A leucine on a β-strand, accessible through both its side chain and its backbone, marked the binding site on the target, an N-acetyltransferase domain-containing protein from Gelatoporiaceae. The binder was a 115-residue nanobody (VHH). All structures and effects on binding described here were predicted computationally, and none was measured.

Target sequence: MSDEDRFKAYQEFRAERVAGLPDSLKPQKPPHSLALARQTPALPKLERILRAPYSFEPLPPRLHYGYPITVDRLQELALGLGYTPEVPMRSDLKAVAKVMNHIMGEVIEHPADLKLVYCEDKLVGIISLCTNWAPSARWKEIGPKLKEYLGEIEDPKWYLDMDHWYWRSDL

Starting nanobody sequence: EVQLVESGGGLVQTGDSLRLSCAASGSIADALFMAWFRQAPGKQRELVARVDVFGSTKYADFAKVRFTISRDTAKQTVYLQMSSLRPEDTAVYYCAVYFTTPDYWGQGTQVTVSS

In silico complex, binder last:
């Protein structure tokens, strides 16, 4: 049985769970193009088929749970924490570190990371609280804390990882 | 609009080191990441190294030990320090800079490593 035949059988087995996914996130061999992957929207919830399996294949694309963030916004947050830049202007890595240390140590008391993701044909930075490959048992607690700190109106969403945007061929 | 100019390539011997530079002619303050790619004759272009706006780096397996990417945002420049060069590193090396929507590419600099 070819890899293509195996993925087709997987899609048919999971038909109800696949139907609501963006085309770029549906299991397929060969993978969709990068151009299609870049168009993936942010997801309000993580569909069950996208949760990483415990033991095997197919391994879904990686998605990050969190909020988009810009370098300018990180600089603003750093200034609010008392950061004094040595160069007048744009954020540097010290400003970024100060904000991330504050978020991880005081706002959410939980690891977080800065990553690049695709969203609607844009490449954006995100504060990532967890991924579908490495979920957090505390996601319901830390999401609202970060939401409040950032002044966001909507809950965090799931965004497609820039590097791991396709289903694994191991299935 | 941004223009990228690579420099520092040339002909060297096995075991030598080279430092490639990529200078930008427009603001890259808002760039999300900067990268080096290479393309050998008859092969596909491949990532060598990448550094993102947050300081995180990524290296191809062949580069992890021998090459180092760095950037100087004040000088709008990204560097690729290459050491212990081998004939298989012979390629045109390209600089790329990625923004939210557009990406930009340099025209490349030739690196040739002789036996």
């Amino acid at each position: 049985m070819s890899d293509e035949d195996r993925f087709k059988a997987y899609q048919e087995f999971r038909a109800e769970r696949v139907a609501g996914l963006p085309d770029s996130l549906k299991p397929q061999k060969p993978p969709h193009s990068l151009a299609l992957a870049r168009q993936t929207p942010a997801l309000p919830k993580l569909e069950r088929i996208l949760r990483a399996p415990y033991s095997f294949e197919p391994l879904p694309p990686r998605l990050h749970y969190g909020y988009p963030i810009t370098v300018d916004r990180l600089q603003e947050l750093a200034l609010g924490l008392g950061y004094t830049p040595e160069v007048p202007m744009r954020s540097d890595l010290k400003a970024v570190a100060k904000v991330m240390n504050h978020i991880m140590g005081e706002v959410i008391e939980h690891p977080a990371d800065l990553k690049l993701v695709y969203c609607e044909d844009k490449l954006v930075g995100i504060i990532s609280l967890c991924t579908n490959w490495a979920p957090s048992a505390r996601w319901k607690e830390i999401g609202p804390k970060l939401k409040e700190y950032l002044g966001e109106i909507e809950d965090p969403k799931w965004y497609l990882d820039m590097d791991h945007w396709y289903w694994r061929s191991d299935l | 609009e941004v223009q990228l100019v690579e420099s520092g390539g040339g002909l060297v011997q096995t075991g030598d080191s080279l430092r490639l530079s990529c200078a930008a002619s427009g603001s890259i303050a808002d760039a999300l990441f900067m990268a080096w790619f290479r393309q050998a004759p008859g092969k596909q272009r491949e990532l060598v190294a990448r550094v993102d706006v947050f300081g995180s780096t990524k290296y191809a397996d062949f580069a992890k030990v021998r090459f180092t990417i760095s950037r100087d945002t004040a000088k709008q420049t990204v560097y690729l320090q290459m050491s212990s060069l081998r004939p298989e590193d012979t390629a045109v090396y390209y600089c790329a800079v990625y923004f939210t929507t557009p990406d930009y590419w340099g025209q490349g600099t030739q690196v040739t490593v002789s036996s």

Residues were numbered sequentially along each chain, without an antibody numbering scheme. That leucine, target Leu123, initially met nanobody Leu32 and Phe33 (CDR1), which also lay against target Leu116, and formed a backbone hydrogen bond with nanobody Thr100 (CDR3). In CDR2, Val53 and Phe54 rested on nearby nonpolar surface, while Arg50 and Lys58 paired with target Asp163. Each design mutated the baseline, the best nanobody up to that point, and was compared with it.

## Design 1

In the L32M+D52E variant, predicted recognition of the target was better. Leu32 had contacted target Leu116 and Leu123, whereas methionine contacted Leu123 and Val124. In CDR2, Asp52 had only grazed target Leu116, but the longer glutamate packed against it, presumably through its extra methylene. Nanobody Val53 lost contact with target Val71. Neither mutation could be credited alone, and both entered the baseline.

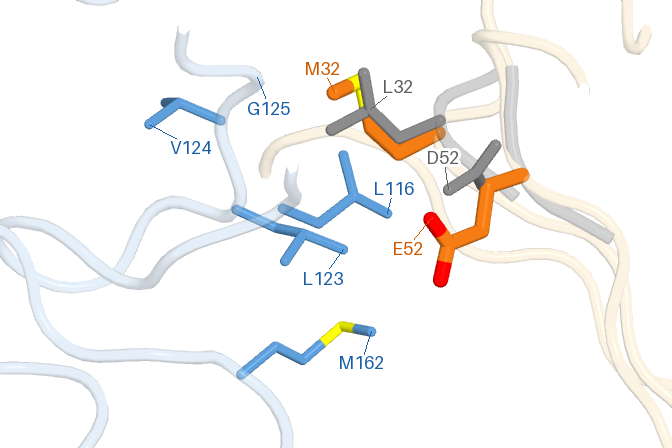
L32M+D52E near target Leu116, Leu123 and Val124, with old side chains in gray, new ones in orange and target residues in blue. The close-ups each come from a single predicted structure, whose polar contacts are dashed; the description keeps to bonds found in a majority of the models.

## Design 2

With D30M+E52F+F99I, the nanobody was expected to bind far less tightly. No reliable pose emerged. In the baseline, Asp30 (CDR1) formed a salt bridge with target Arg90, Glu52 lay against target Leu116, and Phe99 (CDR3) brushed target Leu123. Methionine could not supply the salt bridge, and a ring at position 52 may have been too bulky, but these effects were not separable.

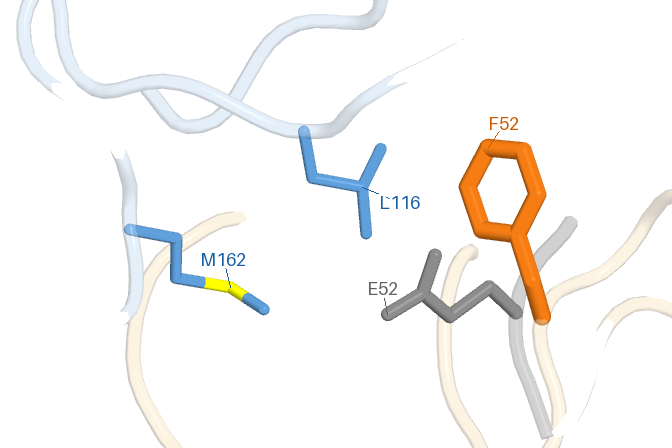
E52F, overlaid on the baseline pose, beside target Leu116 and Met162.

## Design 3

The predicted outcome of D30S+R50Q was a large loss of binding. The complex could not be modelled with confidence. Both mutations neutralized a charged partner: Asp30 had paired with target Arg90, and Arg50 had paired with target Asp163 while lying against Met162. Serine and glutamine can form hydrogen bonds but not salt bridges, so the loss of either ion pair may have been responsible.

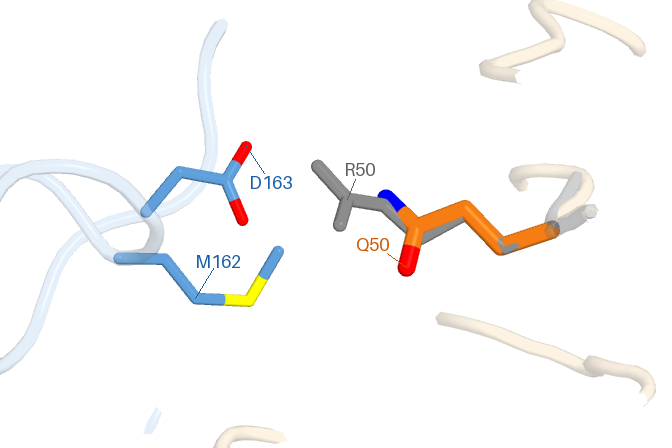
R50Q, overlaid on the baseline pose, beside target Met162 and Asp163.

## Design 4

The computed effect of R50F on affinity was strongly detrimental. This mutation alone left the nanobody without a well-defined pose. Phenylalanine could in principle pack against target Met162, as Arg50 had, but it offered no charge to Asp163. The position therefore appeared to need more than nonpolar contact, probably the reach and charged tip of arginine.

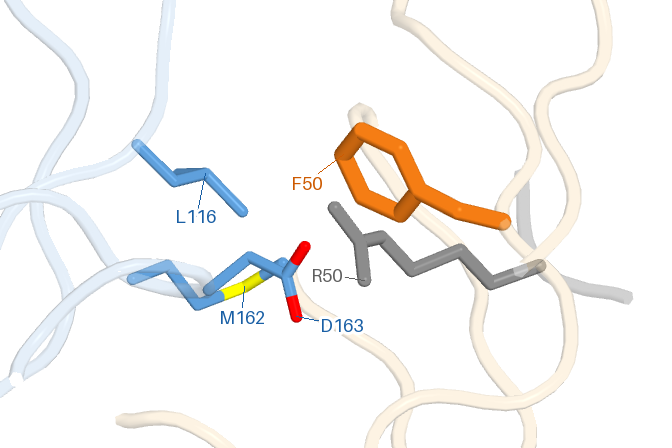
R50F with target Leu116, Met162 and Asp163.

## Design 5

The main finding for F33W was that it greatly weakened the modelled interaction. Phe33 had nestled among target Leu116, Leu123 and Met162, whereas tryptophan kept only a glancing contact with Met162. Although both side chains are aromatic, the fused rings of tryptophan were probably too broad for this space.

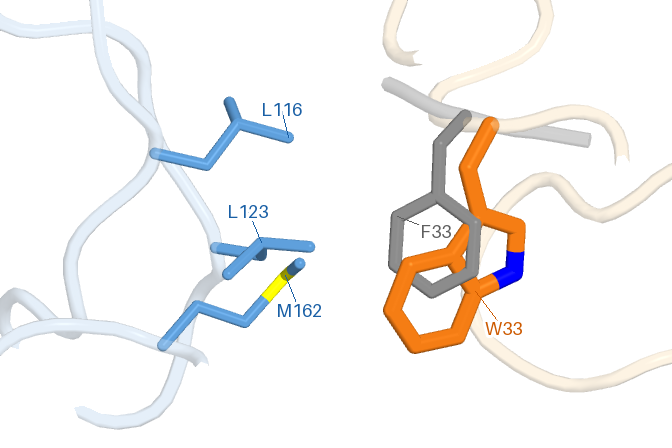
F33W with target Leu116, Leu123 and Met162.

## Design 6

In the E52Y+F54Q+T101Q variant, predicted recognition was much poorer. Its placement on the target was uncertain. Glu52 had contacted target Leu116, Phe54 had covered target Val71, Leu74, Leu114 and Gly125, and Thr101 (CDR3) had skimmed target Arg38, Asp121 and Lys122. A polar amide seemed ill suited to the hydrophobic surface beneath Phe54, although the other mutations may have contributed.

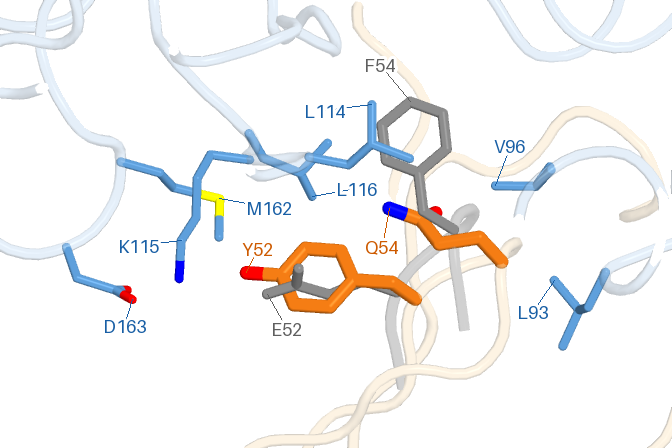
F54Q and E52Y, overlaid on the baseline pose, near target Leu93, Leu114, Leu116 and Met162.

## Design 7

With T100S, the nanobody was expected to bind more tightly. Serine gave up the packing of threonine against target Lys122, kept the main-chain hydrogen bond with target Leu123, and added a side-chain hydrogen bond to the Leu123 backbone. The new bond may have helped, as may the removal of a β-branch next to the target strand. This design became the baseline.

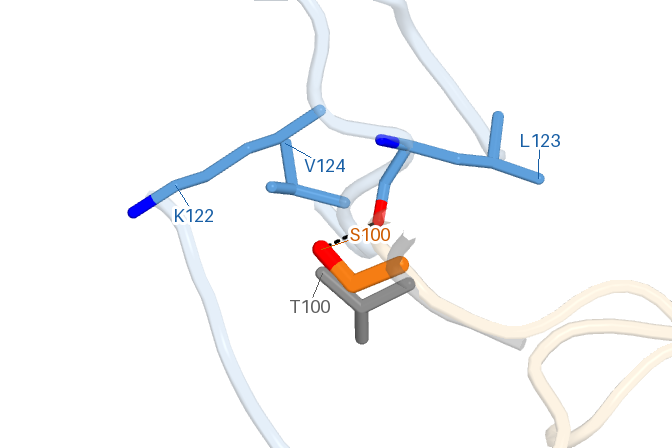
T100S with target Lys122, Leu123 and Val124.

## Design 8

A29W+F54I+Y98I resulted in a severe loss of predicted binding. No dependable binding mode was found. Ala29 (CDR1) had sat against target Arg90, where tryptophan may not have fitted. Phe54 had spanned target Ile69, Val71, Leu74, Leu114 and Gly125, a surface that the shorter isoleucine might cover poorly. Tyr98 (CDR3) had made only marginal contact with target Leu123. The loss could not be assigned to any one mutation.

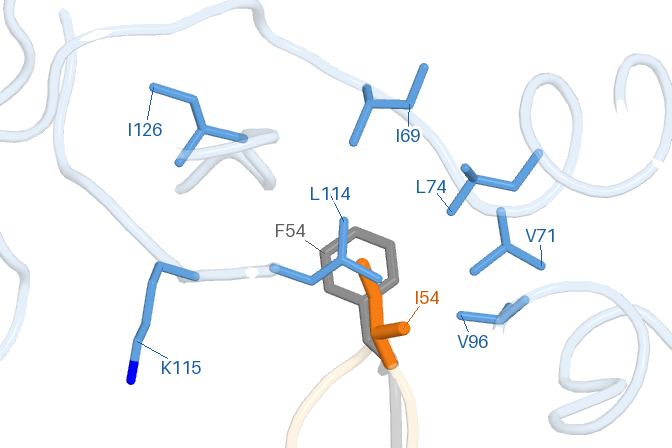
F54I, overlaid on the baseline pose, among target Ile69, Val71, Leu74 and Leu114.

## Design 9

The modelled effect of Y98I alone on affinity was highly unfavorable. Whereas Tyr98 had only brushed target Leu123, isoleucine packed against Leu116 and Leu123, but with the nanobody in a different pose. Closer local contact thus did not make a better complex. The aromatic ring may have supported the conformation of the binding loops.

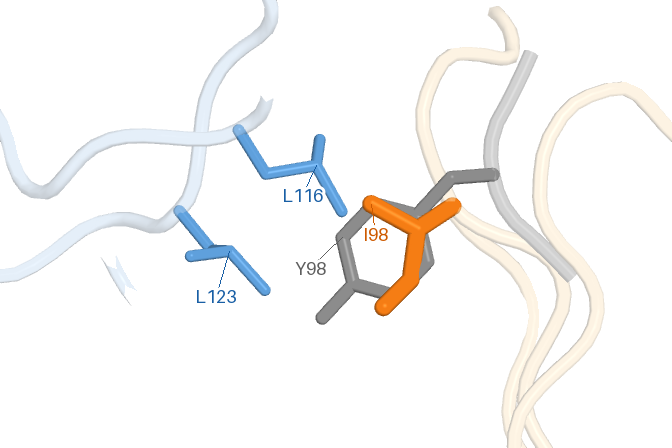
Y98I with target Leu116 and Leu123, the baseline nanobody overlaid on the variant's pose.

## Design 10

F33Y+T101N was predicted to weaken the interaction substantially. The pose shifted, and Tyr33 retained target Leu116 but lost the contacts of phenylalanine with Leu123 and Met162. At position 101, faint contacts with target Arg38, Asp121 and Lys122 gave way to similarly faint ones with Lys122 and Leu123. The contacts did not reveal which mutation had moved the nanobody.

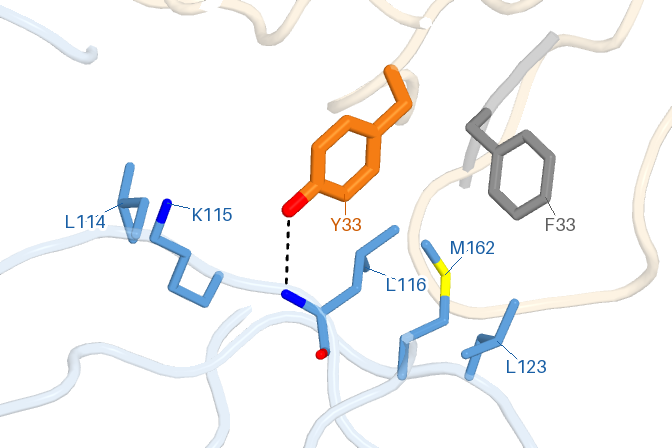
F33Y with target Leu116, Leu123 and Met162.

## Design 11

In the M32I+R50K+G55Y variant, computed recognition fell sharply. The prediction did not settle on a credible pose. Met32 had lain against target Leu123 and Val124, and Gly55 (CDR2) had just reached target Leu93, where tyrosine would add considerable bulk. Lysine preserved the charge of Arg50 but, being shorter, may not have engaged both target Met162 and Asp163. Any of these changes could have been responsible.

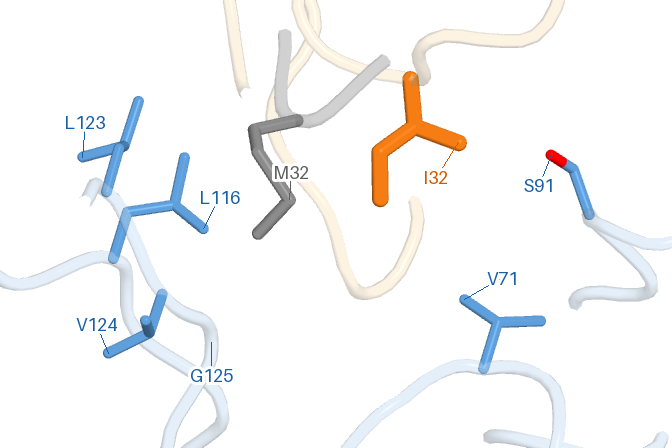
M32I, overlaid on the baseline pose, near target Leu116, Leu123 and Val124.

## Design 12

With D30Y+M32N, the nanobody was expected to bind less tightly. It adopted a different pose, in which Tyr30, replacing the salt-bridge partner of target Arg90, occupied target Val71, Leu114, Leu116 and Gly125. Asn32 lost the contacts of methionine with target Leu123 and Val124 and only grazed target Ala97. The new ring apparently competed for much of the surface previously held by nanobody Phe54.

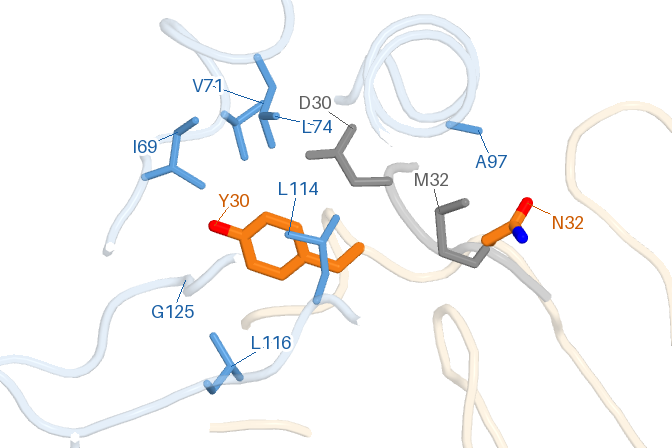
D30Y+M32N with target Val71, Ala97, Leu114 and Leu116, the baseline nanobody overlaid on the variant's pose.

## Design 13

The predicted outcome of M32L+Y98F+P102S was a gain in binding. The restored Leu32 contacted target Leu116 and Leu123 instead of Leu123 and Val124, and nanobody Val53 regained target Val71. Phe98 kept an aromatic ring and the same light contact with target Leu123, while neither proline nor serine at position 102 (CDR3) touched the target consistently. Improved hydrophobic packing was a plausible explanation, but no mutation was isolated. All three entered the baseline.

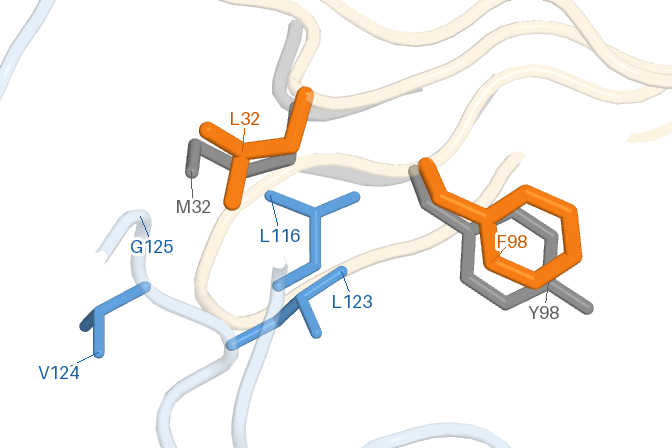
M32L and Y98F near target Leu116, Leu123 and Val124.

## Design 14

The expected effect of F54S on affinity was very damaging. Phe54 had covered target Val71, Leu74, Leu114 and Gly125, of which serine retained only Leu114. The pose shifted, separating nanobody Val53 from target Val71. Nanobody Lys58 gained packing against target Asp163, but nanobody Glu52 also approached that like charge. The small polar side chain evidently could not anchor CDR2 on the hydrophobic patch.

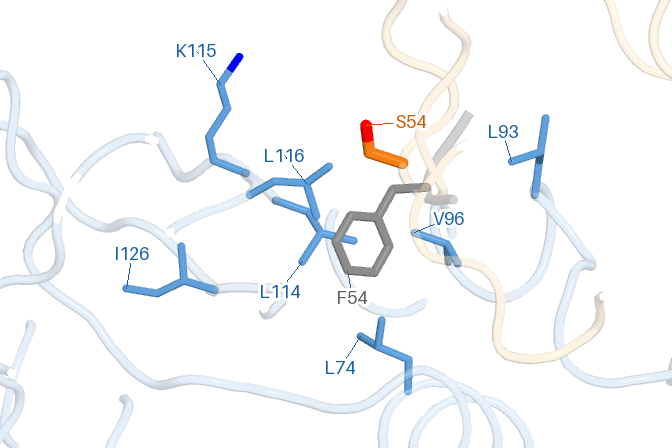
F54S near target Leu74, Leu93, Leu114 and Leu116.

## Design 15

F33Y on its own left the predicted interaction essentially unchanged. Tyrosine reproduced the contacts of phenylalanine with target Leu116, Leu123 and Met162, suggesting room for an added hydroxyl but no benefit from it. The loss in design 10 may therefore have involved T101N, although the baseline had also changed since then. Phe33 was retained.

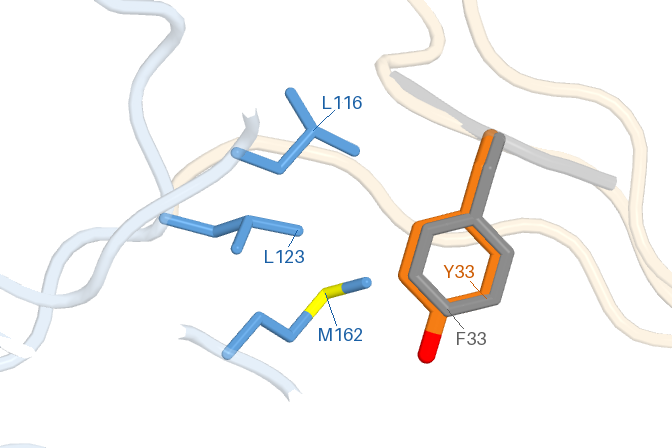
F33Y among target Leu116, Leu123 and Met162.

## Design 16

In the S100E variant, predicted recognition was intact. Glutamate kept the main-chain hydrogen bond with target Leu123 and exchanged the side-chain hydrogen bond of serine for packing against target Lys122. The serine hydroxyl thus seemed replaceable, and both residues lacked the β-branch of the original threonine. With no clear gain, Ser100 remained in the baseline.

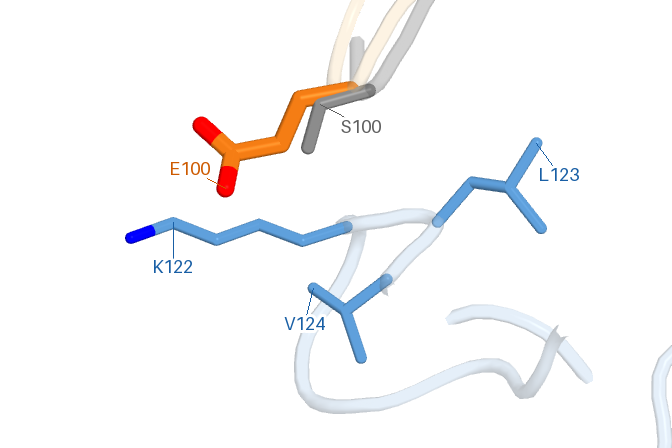
S100E with target Lys122, Leu123 and Val124.

## Design 17

With F54L, the nanobody was expected to bind much less tightly. Leucine kept target Leu114 but lost Val71, Leu74 and Gly125. Nanobody Lys58 gained packing against target Asp163, while the salt bridge between nanobody Asp30 and target Arg90 disappeared. Hydrophobicity alone was apparently insufficient here, and the patch seemed to require the length and flat face of the ring.

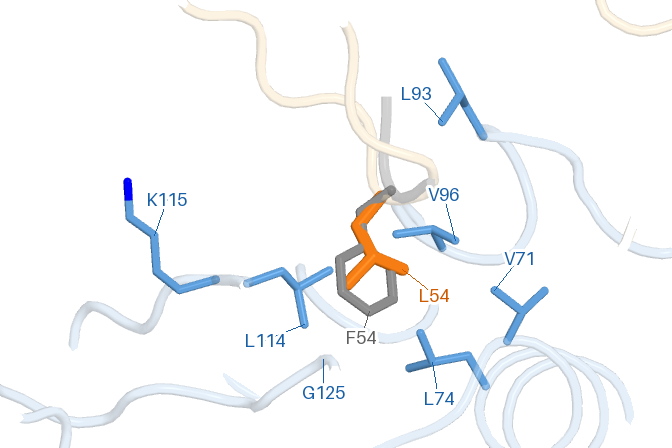
F54L near target Val71, Leu74, Leu114 and Gly125.

## Final design and requirements of the target

Design 13 was the best overall. It differed from the starting nanobody by D52E+Y98F+T100S+P102S, was predicted to bind far better, and had a confidently modelled interface.

Final nanobody sequence: EVQLVESGGGLVQTGDSLRLSCAASGSIADALFMAWFRQAPGKQRELVARVEVFGSTKYADFAKVRFTISRDTAKQTVYLQMSSLRPEDTAVYYCAVFFSTSDYWGQGTQVTVSS

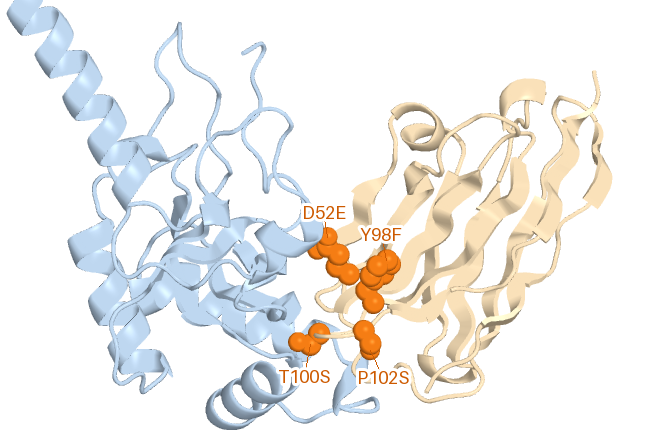
The final complex, with the target in pale blue, the nanobody in pale orange and side chains differing from the start as orange spheres.

The predictions favored a closely fitted hydrophobic center. Nanobody position 54 called for phenylalanine over target Val71, Leu74, Leu114 and Gly125, with Val53 alongside. Position 33 suited phenylalanine, or tyrosine in the final background, among target Leu116, Leu123 and Met162. Leu32 and Glu52 added packing on Leu116, although neither was tested alone.

Around this center, the favored designs paired nanobody Arg50 and Lys58 with target Asp163, and nanobody Asp30 with target Arg90. The evidence was firmest for Arg50, since Asp30 was changed only in combinations and Lys58 never. Position 100 held a backbone hydrogen bond to target Leu123 and did best with serine or glutamate. Position 98 appeared to need an aromatic ring despite its slight contact.

The predictions argued against smaller or polar residues at position 54, tryptophan at 33, replacement of Arg50, isoleucine at 98, and new contacts obtained at the cost of the established pose.